Minibinder design against a Parasutterella single-stranded DNA-binding protein

The target was a single-stranded DNA-binding protein from Parasutterella, or possibly one domain of it.

Target sequence: MPSVNKVFILGALGRDPETRFTNTNLQITSFSVATSTFRKGEDGERKEETEWHRITCIGRTAEVAQTYLSKGSKVFIEGHLRTRKWENKEGKTQYSTEIVADNLQLLDKKSDRPAQAKQAAPAEEPYEGNPEDIPF

The site lay mainly on β-strands. Target F8, L10 and F76 formed a hydrophobic patch, with K74, E78, N103, Q105 and the loop residues L107 and K109 around it. Target S36, T37, F38 and E48 made up another part of the site. The binder, 79 residues long, met this surface with helices 1 and 3.

Starting binder sequence: DNYYYSEYIKYMLEDLGLLLDYLEEKVEETGSEELRRMYETARRYYEYYKKNPEYVTQEELMELFMYMIMIIQMARQQQ

Folding the sequences together gives this model.
Amino acid sequence: MPSVNKVFILGALGRDPETRFTNTNLQITSFSVATSTFRKGEDGERKEETEWHRITCIGRTAEVAQTYLSKGSKVFIEGHLRTRKWENKEGKTQYSTEIVADNLQLLDKKSDRPAQAKQAAPAEEPYEGNPEDIPF
Amino acid sequence: DNYYYSEYIKYMLEDLGLLLDYLEEKVEETGSEELRRMYETARRYYEYYKKNPEYVTQEELMELFMYMIMIIQMARQQQ
């Protein structure tokens, strides 16, 4: 049977992308993007929920990301979920889910939105210490 | 307190505006009258929401976003 694994993300980078190369010299560029939603809290007030998504770009998309993206860049991403397995320092198997970008579009070109919009990027990323090491 | 919710809506509208500009370029590349009409519909909803942000819901913004994604995917299929 056919299956669907598709993700769309519209948001801003919390910090500059990080680039590495595989042993076959394939470029990998990674970054985190914030999205926010609001829900009704237990006290009836609207509560903001912010989620940081780990984005992985491979090959040409990785080159574009490395070259053109920086902290505060606005992006539209079409991709798919991928879960990888790894072991922590205690030898326990861990799983990390990331979004592999199939399409990446930079949106902070000059348009009706002035350049200072990049300066109005979301508040500093709160997970600087261990964004990839926290399961939740 | 709705202050942070109101700011969220305004920032989302700014981002949708950037995506809408990108969408216009993609639709123009196709030469499709159908896609042009769909783009113009998305632009009309966006402009209405932009003028009336205090009445816009998160669900309405998601519906507009999903409509814009549909147009992008259709444009890619037409090359």
């Amino acid at each position: 049977m056919p299956s669907v694994n598709k993700v769309f993300i519209l948001g801003a980078l919390g910090r500059d992308p990080e680039t590495r190369f595989t042993n076959t010299n394939l470029q990998i560029t990674s970054f985190s993007v914030a999205t926010s939603t609001f829900r009704k809290g237990e006290d009836g007030e609207r509560k903001e929920e912010t989620e940081w998504h780990r984005i992985t770009c491979i090959g040409r998309t990785a080159e574009v990301a490395q070259t053109y993206l920086s902290k505060g860049s606005k992006v539209f991403i079409e991709g798919h979920l991928r879960t990888r397995k790894w072991e922590n320092k205690e030898g326990k198997t861990q799983y990390s889910t990331e979004i592999v970008a199939d399409n990446l579009q930079l949106l902070d070109k000059k348009s009706d939105r002035p350049a200072q919009a990049k300066q109005a990027a979301p508040a500093e990323e709160p997970y600087e210490g261990n964004p990839e090491d926290i399961p939740f | 307190d709705n202050y942070y919710y109101s700011e969220y809506i305004k920032y989302m509208l700014e981002d949708l505006g950037l995506l809408l500009d990108y969408l216009e370029e993609k639709v123009e590349e196709t030469g499709s009258e159908e896609l042009r009409r769909m783009y113009e519909t998305a632009r009309r909803y966006y402009e209405y929401y932009k003028k009336n942000p205090e009445y816009v819901t998160q669900e309405e913004l998601m519906e507009l976003f999903m409509y814009m994604i549909m147009i992008i995917q259709m444009a890619r299929q037409q090359q």

All structures and binding effects described here were computed, and none was measured. Each step applied mutations to the parent, meaning the best design up to that point. Mutations always refer to the binder.

1. S6V+K26V replaced two helix 1 residues that had no steady contact with the target. The result was a predicted gain, and the variant became the parent. Neither valine made steady contact either, although binder Y8 now also packed against target T37. Any benefit was probably indirect, and the contacts did not explain it.

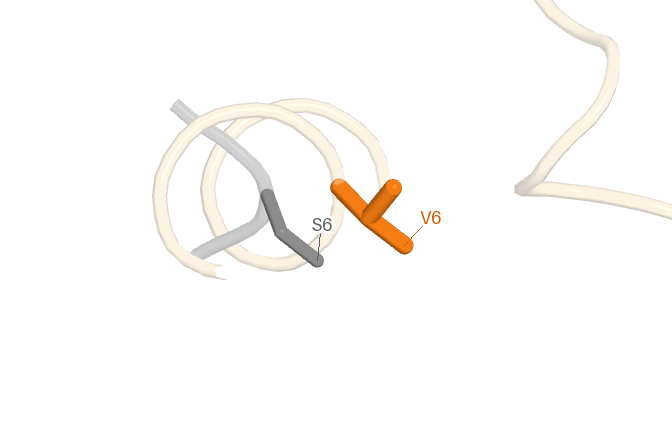
Binder S6V, with no target residue near enough to draw; close-ups show the old side chain in gray, the new one in orange and target residues in blue. Throughout, dashed lines are the polar contacts of just the one model drawn; the text counts only contacts that most of the models share.

2. L16I+Y22P+I69E changed both contacting helices. Binder L16 had grazed target L10, Y22 had rested on target Q105 and L107, and I69 on target F8 and F76. The modelled interaction became much weaker, and the parent was kept. No reliable pose emerged. Proline can break a helix, and glutamate is costly to bury against phenylalanines, so either could have been responsible.

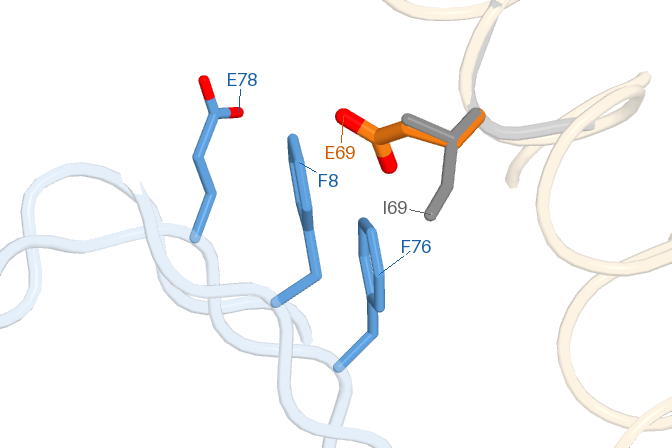
Binder I69E with target F8, F76 and E78, the variant overlaid on the parent's pose.

3. Y11S+Q58E came next. Binder Y11 had no steady partner, while Q58 hydrogen-bonded to target T37 and the backbone of target F38. Predicted binding was essentially unchanged, and the parent stayed. The pose shifted, with S11 still making no steady contact and E58 only brushing those two target residues. The glutamine's hydrogen bonds therefore seemed dispensable, at least in the shifted pose.

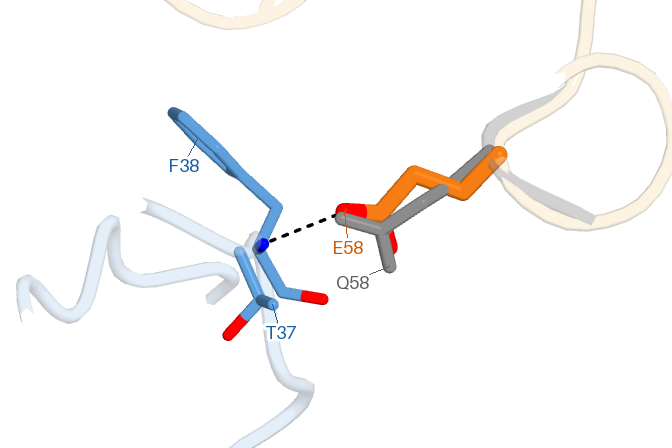
Binder Q58E with target T37 and F38, the parent overlaid on the new pose.

4. Y8Q+L19Y+Y22T altered three contacts along helix 1. Binder Y8 had packed against target S36, T37 and F38 and hydrogen-bonded to the S36 backbone. L19 had touched target F76 and L107, and Y22 target Q105 and L107. A large predicted loss ruled the variant out. It could not be placed on the target with confidence. Removing two rings while adding a bulky one at the hydrophobic patch may have spoiled the fit, though no single mutation could be blamed.

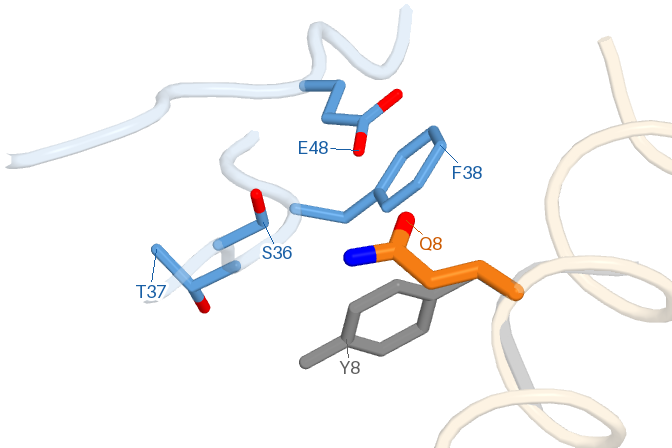
Binder Y8Q with target S36, T37, F38 and E48, the variant overlaid on the parent's pose.

5. Y22F+Q58R removed the hydroxyl from the ring lying on target Q105 and L107, and replaced the glutamine bonded to target T37 and F38. The modelled interface deteriorated, so neither mutation was retained. Binder F22 kept the same packing partners. R58 held the backbone bond to target F38 and packed against that residue, but lost the bond to T37. That bond had also gone in step 3 without cost, so the contacts offered no clear explanation.

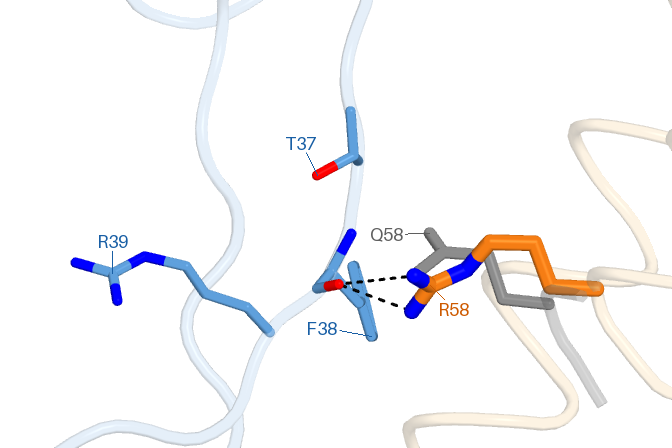
Binder Q58R with target T37, F38 and R39.

6. Y4F+Y8D+R76K involved both ends of the binder. Y4 had only skimmed target F38, Y8 had covered target S36 to F38, and R76 had formed a salt bridge with target E78 while touching N103. The set was predicted to impair binding and was dropped. In a shifted pose, binder F4 had no steady contact and K76 kept only the salt bridge. Binder D8 touched target F38 and paired with R46, but no longer reached S36 or T37. The new charge pair probably could not make up for the missing ring.

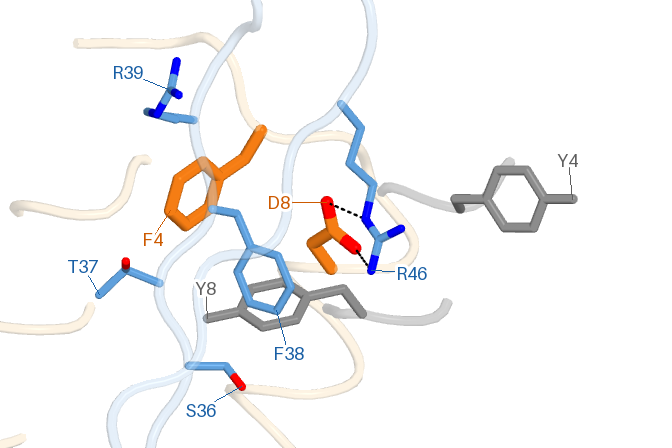
Binder Y8D and Y4F with target S36, T37, F38, R39 and R46.

7. Y22R+R76Q exchanged the tyrosine on target Q105 and L107 and the arginine paired with target E78. The modelled interaction weakened sharply, leaving the parent in place. Binder R22 hydrogen-bonded to target Q105 but lost the tyrosine's packing, and Q76 made only glancing contact with target N103. One hydrogen bond was apparently a poor trade for both ring packing and a salt bridge.

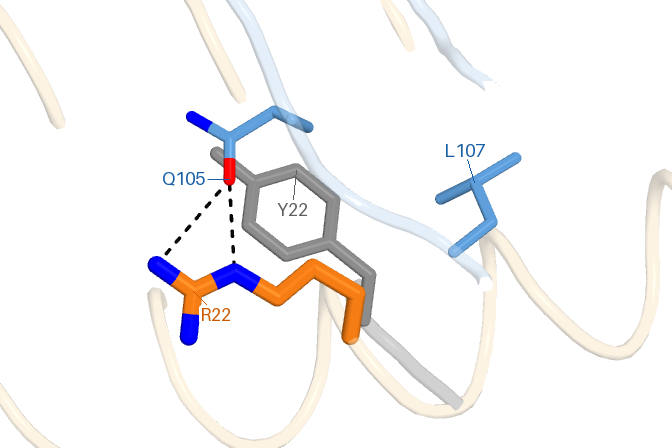
Binder Y22R with target Q105 and L107.

8. D15L replaced an aspartate that lay against target L10 and K74 and formed a salt bridge with the lysine. This single mutation was predicted to improve binding and was carried forward. Binder L15 packed against the same two residues without the salt bridge, while L19 lost contact with target L107. Leucine likely suited target L10 and the hydrocarbon stem of K74, whereas a carboxylate there had to shed water beside a nonpolar surface.

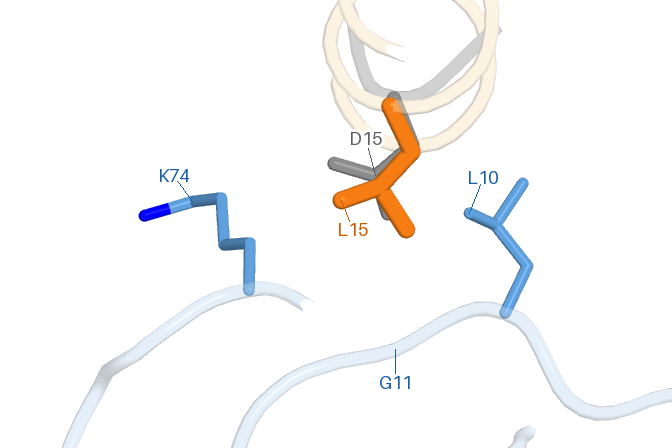
Binder D15L with target L10, G11 and K74.

9. In Y5V+Y8F+Q73F, binder Y5 had touched target F38 and R46. Y8 had packed against target S36 and F38, with its hydrogen bond to the S36 backbone, and Q73 had hydrogen-bonded to target E78. A predicted loss followed, and the parent was unchanged. Binder V5 reached only target F38, binder F8 kept the packing without the bond, and F73 moved onto target F8. Reduced coverage at position 5 or the loss of a partner for target E78 could have accounted for the decline.

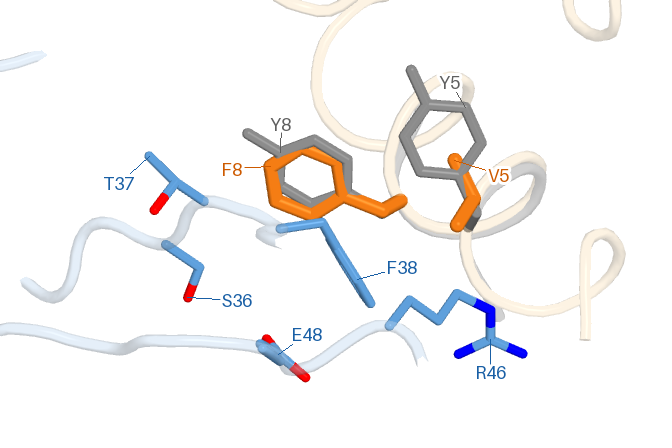
Binder Y8F and Y5V with target S36, T37, F38, R46 and E48.

10. F65Y+I72H changed two helix 3 residues. Binder F65 had packed against target F8, L10 and F76, and I72 against target F76. The modelled interface held about level, and the variant was not adopted. Y65 retained target L10 and F76, and H72 stayed on F76. Binder Q73 gave up its bond to target E78 and touched target F8 instead. These positions seemed to tolerate some polarity when a ring preserved the packing.

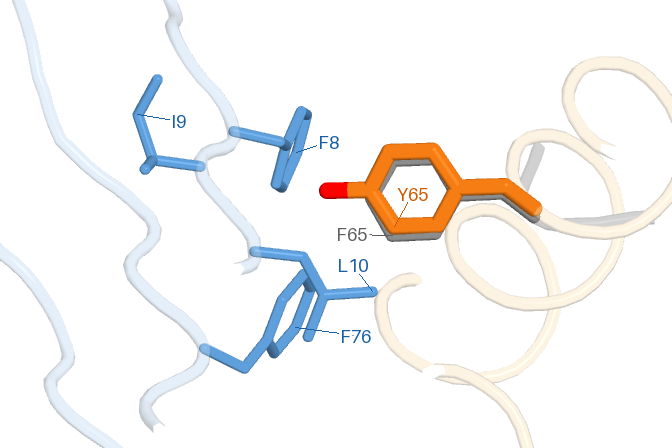
Binder F65Y with target F8, I9, L10 and F76.

11. L19H substituted the leucine resting on target F76. It brought a large predicted loss and was discarded. Binder H19 touched both target L10 and F76, so it had not lost contact. More likely, its polar ring was poorly accommodated in the hydrophobic patch, a reading consistent with the variant that carried tyrosine here in step 4.

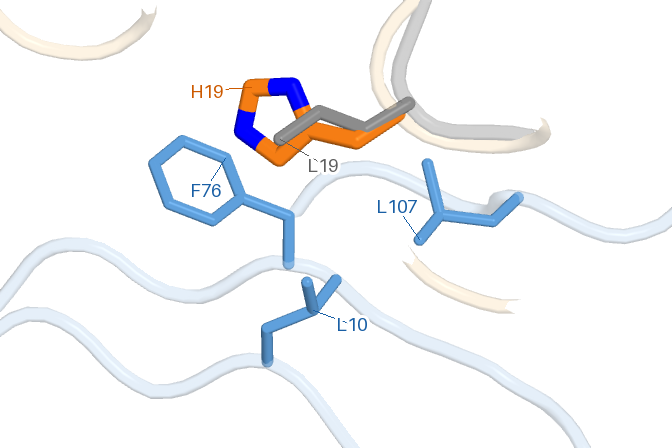
Binder L19H with target L10, F76 and L107.

12. L18I+Q73E changed a leucine lying on target K74 and L107 and the glutamine bonded to target E78. The modelled interface deteriorated badly, and the parent remained. Binder I18 kept only target L107, and E73 placed a negative charge close to target E78. Binder Y11 picked up target Q119. Charge repulsion was a plausible cause, perhaps compounded by the poorer reach of the β-branched isoleucine.

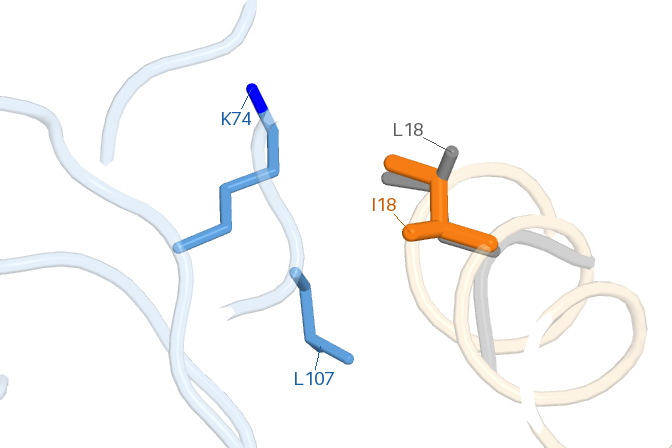
Binder L18I with target K74 and L107.

13. In Y4E+M12Q+R76K, binder Y4 had grazed target F38 and M12 had no steady contact. R76 had paired with target E78 and hydrogen-bonded to target N103. The modelled interaction grew stronger, making this variant the parent. E4 and Q12 had no steady partners, and K76 kept just the salt bridge. Elsewhere, binder L19 gained target L10, D21 paired with target K109, and F65 lost target F8. A small resettling of the helices may have helped, but credit could not be assigned, especially as R76K had also been part of the predicted loss in step 6.

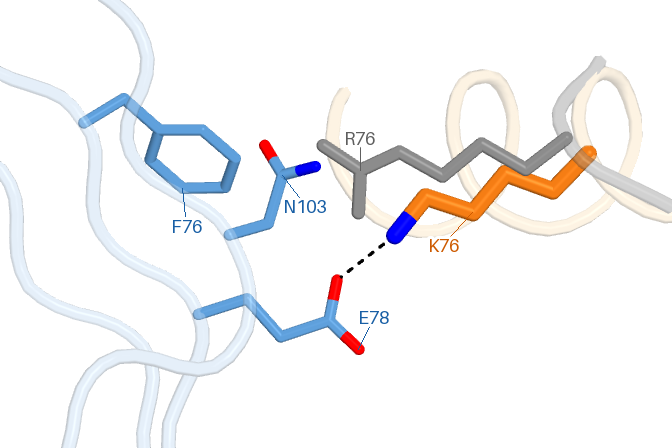
Binder R76K with target F76, E78 and N103.

14. Y8D was tested alone, on a tyrosine that now packed against target S36, T37, F38 and E48 and bonded to the S36 backbone. It was predicted to impair binding severely and was not kept. Binder D8 packed only against target F38 and sat near the like charge of target E48. Binder Q58 lost its backbone bond to target F38, and L16 replaced L19 against target L10. Lost packing and repulsion probably both contributed.

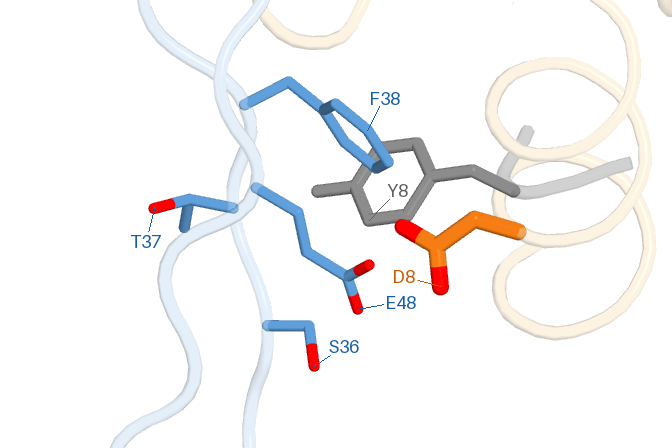
Binder Y8D with target S36, T37, F38 and E48.

15. Y11T+L15E+Y22S acted on helix 1, where binder Y11 had touched target K74, L15 target L10 and K74, and Y22 target Q105. The parent was retained after a large predicted loss. T11 had no steady contact, and S22 barely reached target Q105 and L107. E15 lay on target L10, as binder L16 now did, with no salt bridge to K74. An acid at position 15 was a likely liability given step 8, although two rings were removed as well.

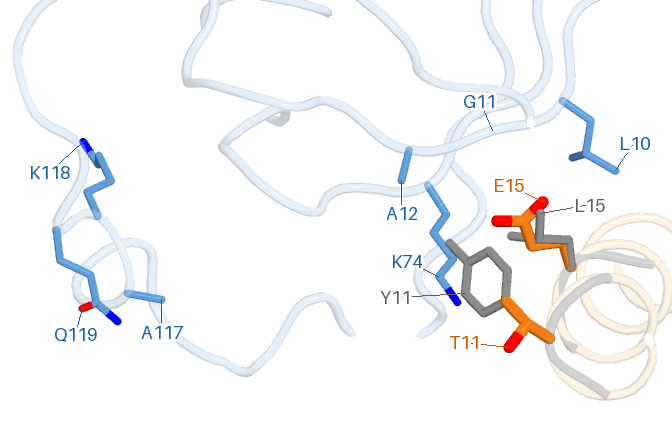
Binder L15E and Y11T with target L10, G11, A12, K74, A117, K118 and Q119.

16. Y8F removed only the hydroxyl from the tyrosine that covered target S36, T37, F38 and E48 and bonded to the S36 backbone. The modelled interaction was about as strong as before, and the parent kept its tyrosine. Binder F8 preserved all the packing without the hydrogen bond. Together with step 14, this suggested that the ring was what mattered, and that the loss in step 9 came from the other mutations.

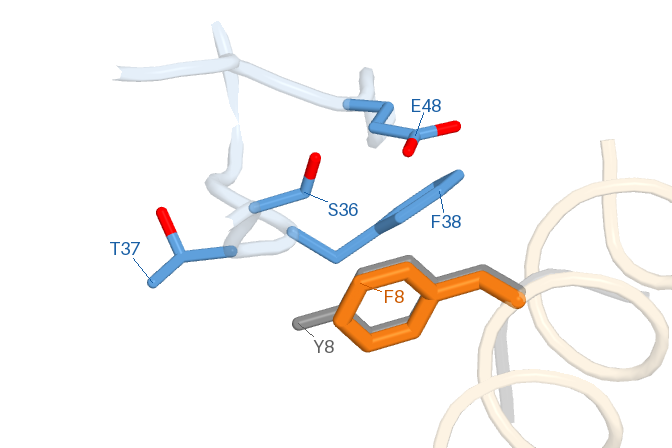
Binder Y8F with target S36, T37, F38 and E48.

17. D1E lengthened the binder's first residue, which lay in a loop with no steady target contact. Predicted binding stayed much the same, and the mutation was not taken up. E1 also had no steady partner, as expected for a conservative change away from the site. The salt bridge between binder D21 and target K109 disappeared, suggesting that it contributed little.

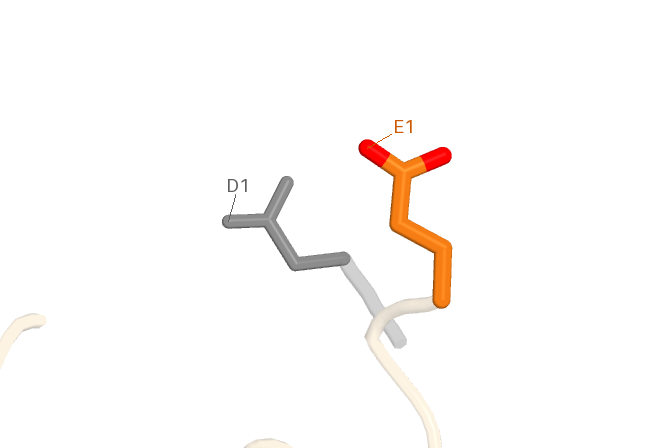
Binder D1E, the parent overlaid on the new pose, with no target residue near enough to draw.

The best design overall came from step 13 and carried Y4E+S6V+M12Q+D15L+K26V+R76K. It showed a large predicted gain over the starting binder, and its interface was modelled with confidence.

Final binder sequence: DNYEYVEYIKYQLELLGLLLDYLEEVVEETGSEELRRMYETARRYYEYYKKNPEYVTQEELMELFMYMIMIIQMAKQQQ

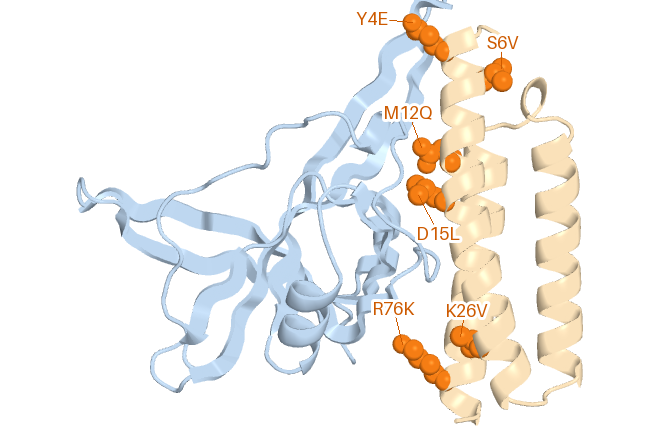
The whole final complex, with the target in pale blue, the binder in pale orange and side chains that differ from the start as orange spheres.

The predictions favored nonpolar cover for target F8, L10 and F76, supplied by binder L15, L19, F65, I69 and I72. The clearest preferences were leucine over aspartate at 15, even at the cost of a salt bridge, and leucine over histidine at 19. Tyrosine at 65 and histidine at 72 were tolerated together. Near target S36 to F38, binder position 8 needed an aromatic ring, with the hydroxyl optional.

Evidence from combined mutations was less certain. It favored lysine or arginine at binder 76 and glutamine at 73, opposite target E78. It also supported keeping binder Y5 on target F38, L18 on target K74 and L107, and Y22 on target Q105. The predictions argued against acids at binder positions 8 and 15 and, more tentatively, against acids at 69 and 73 or proline within helix 1.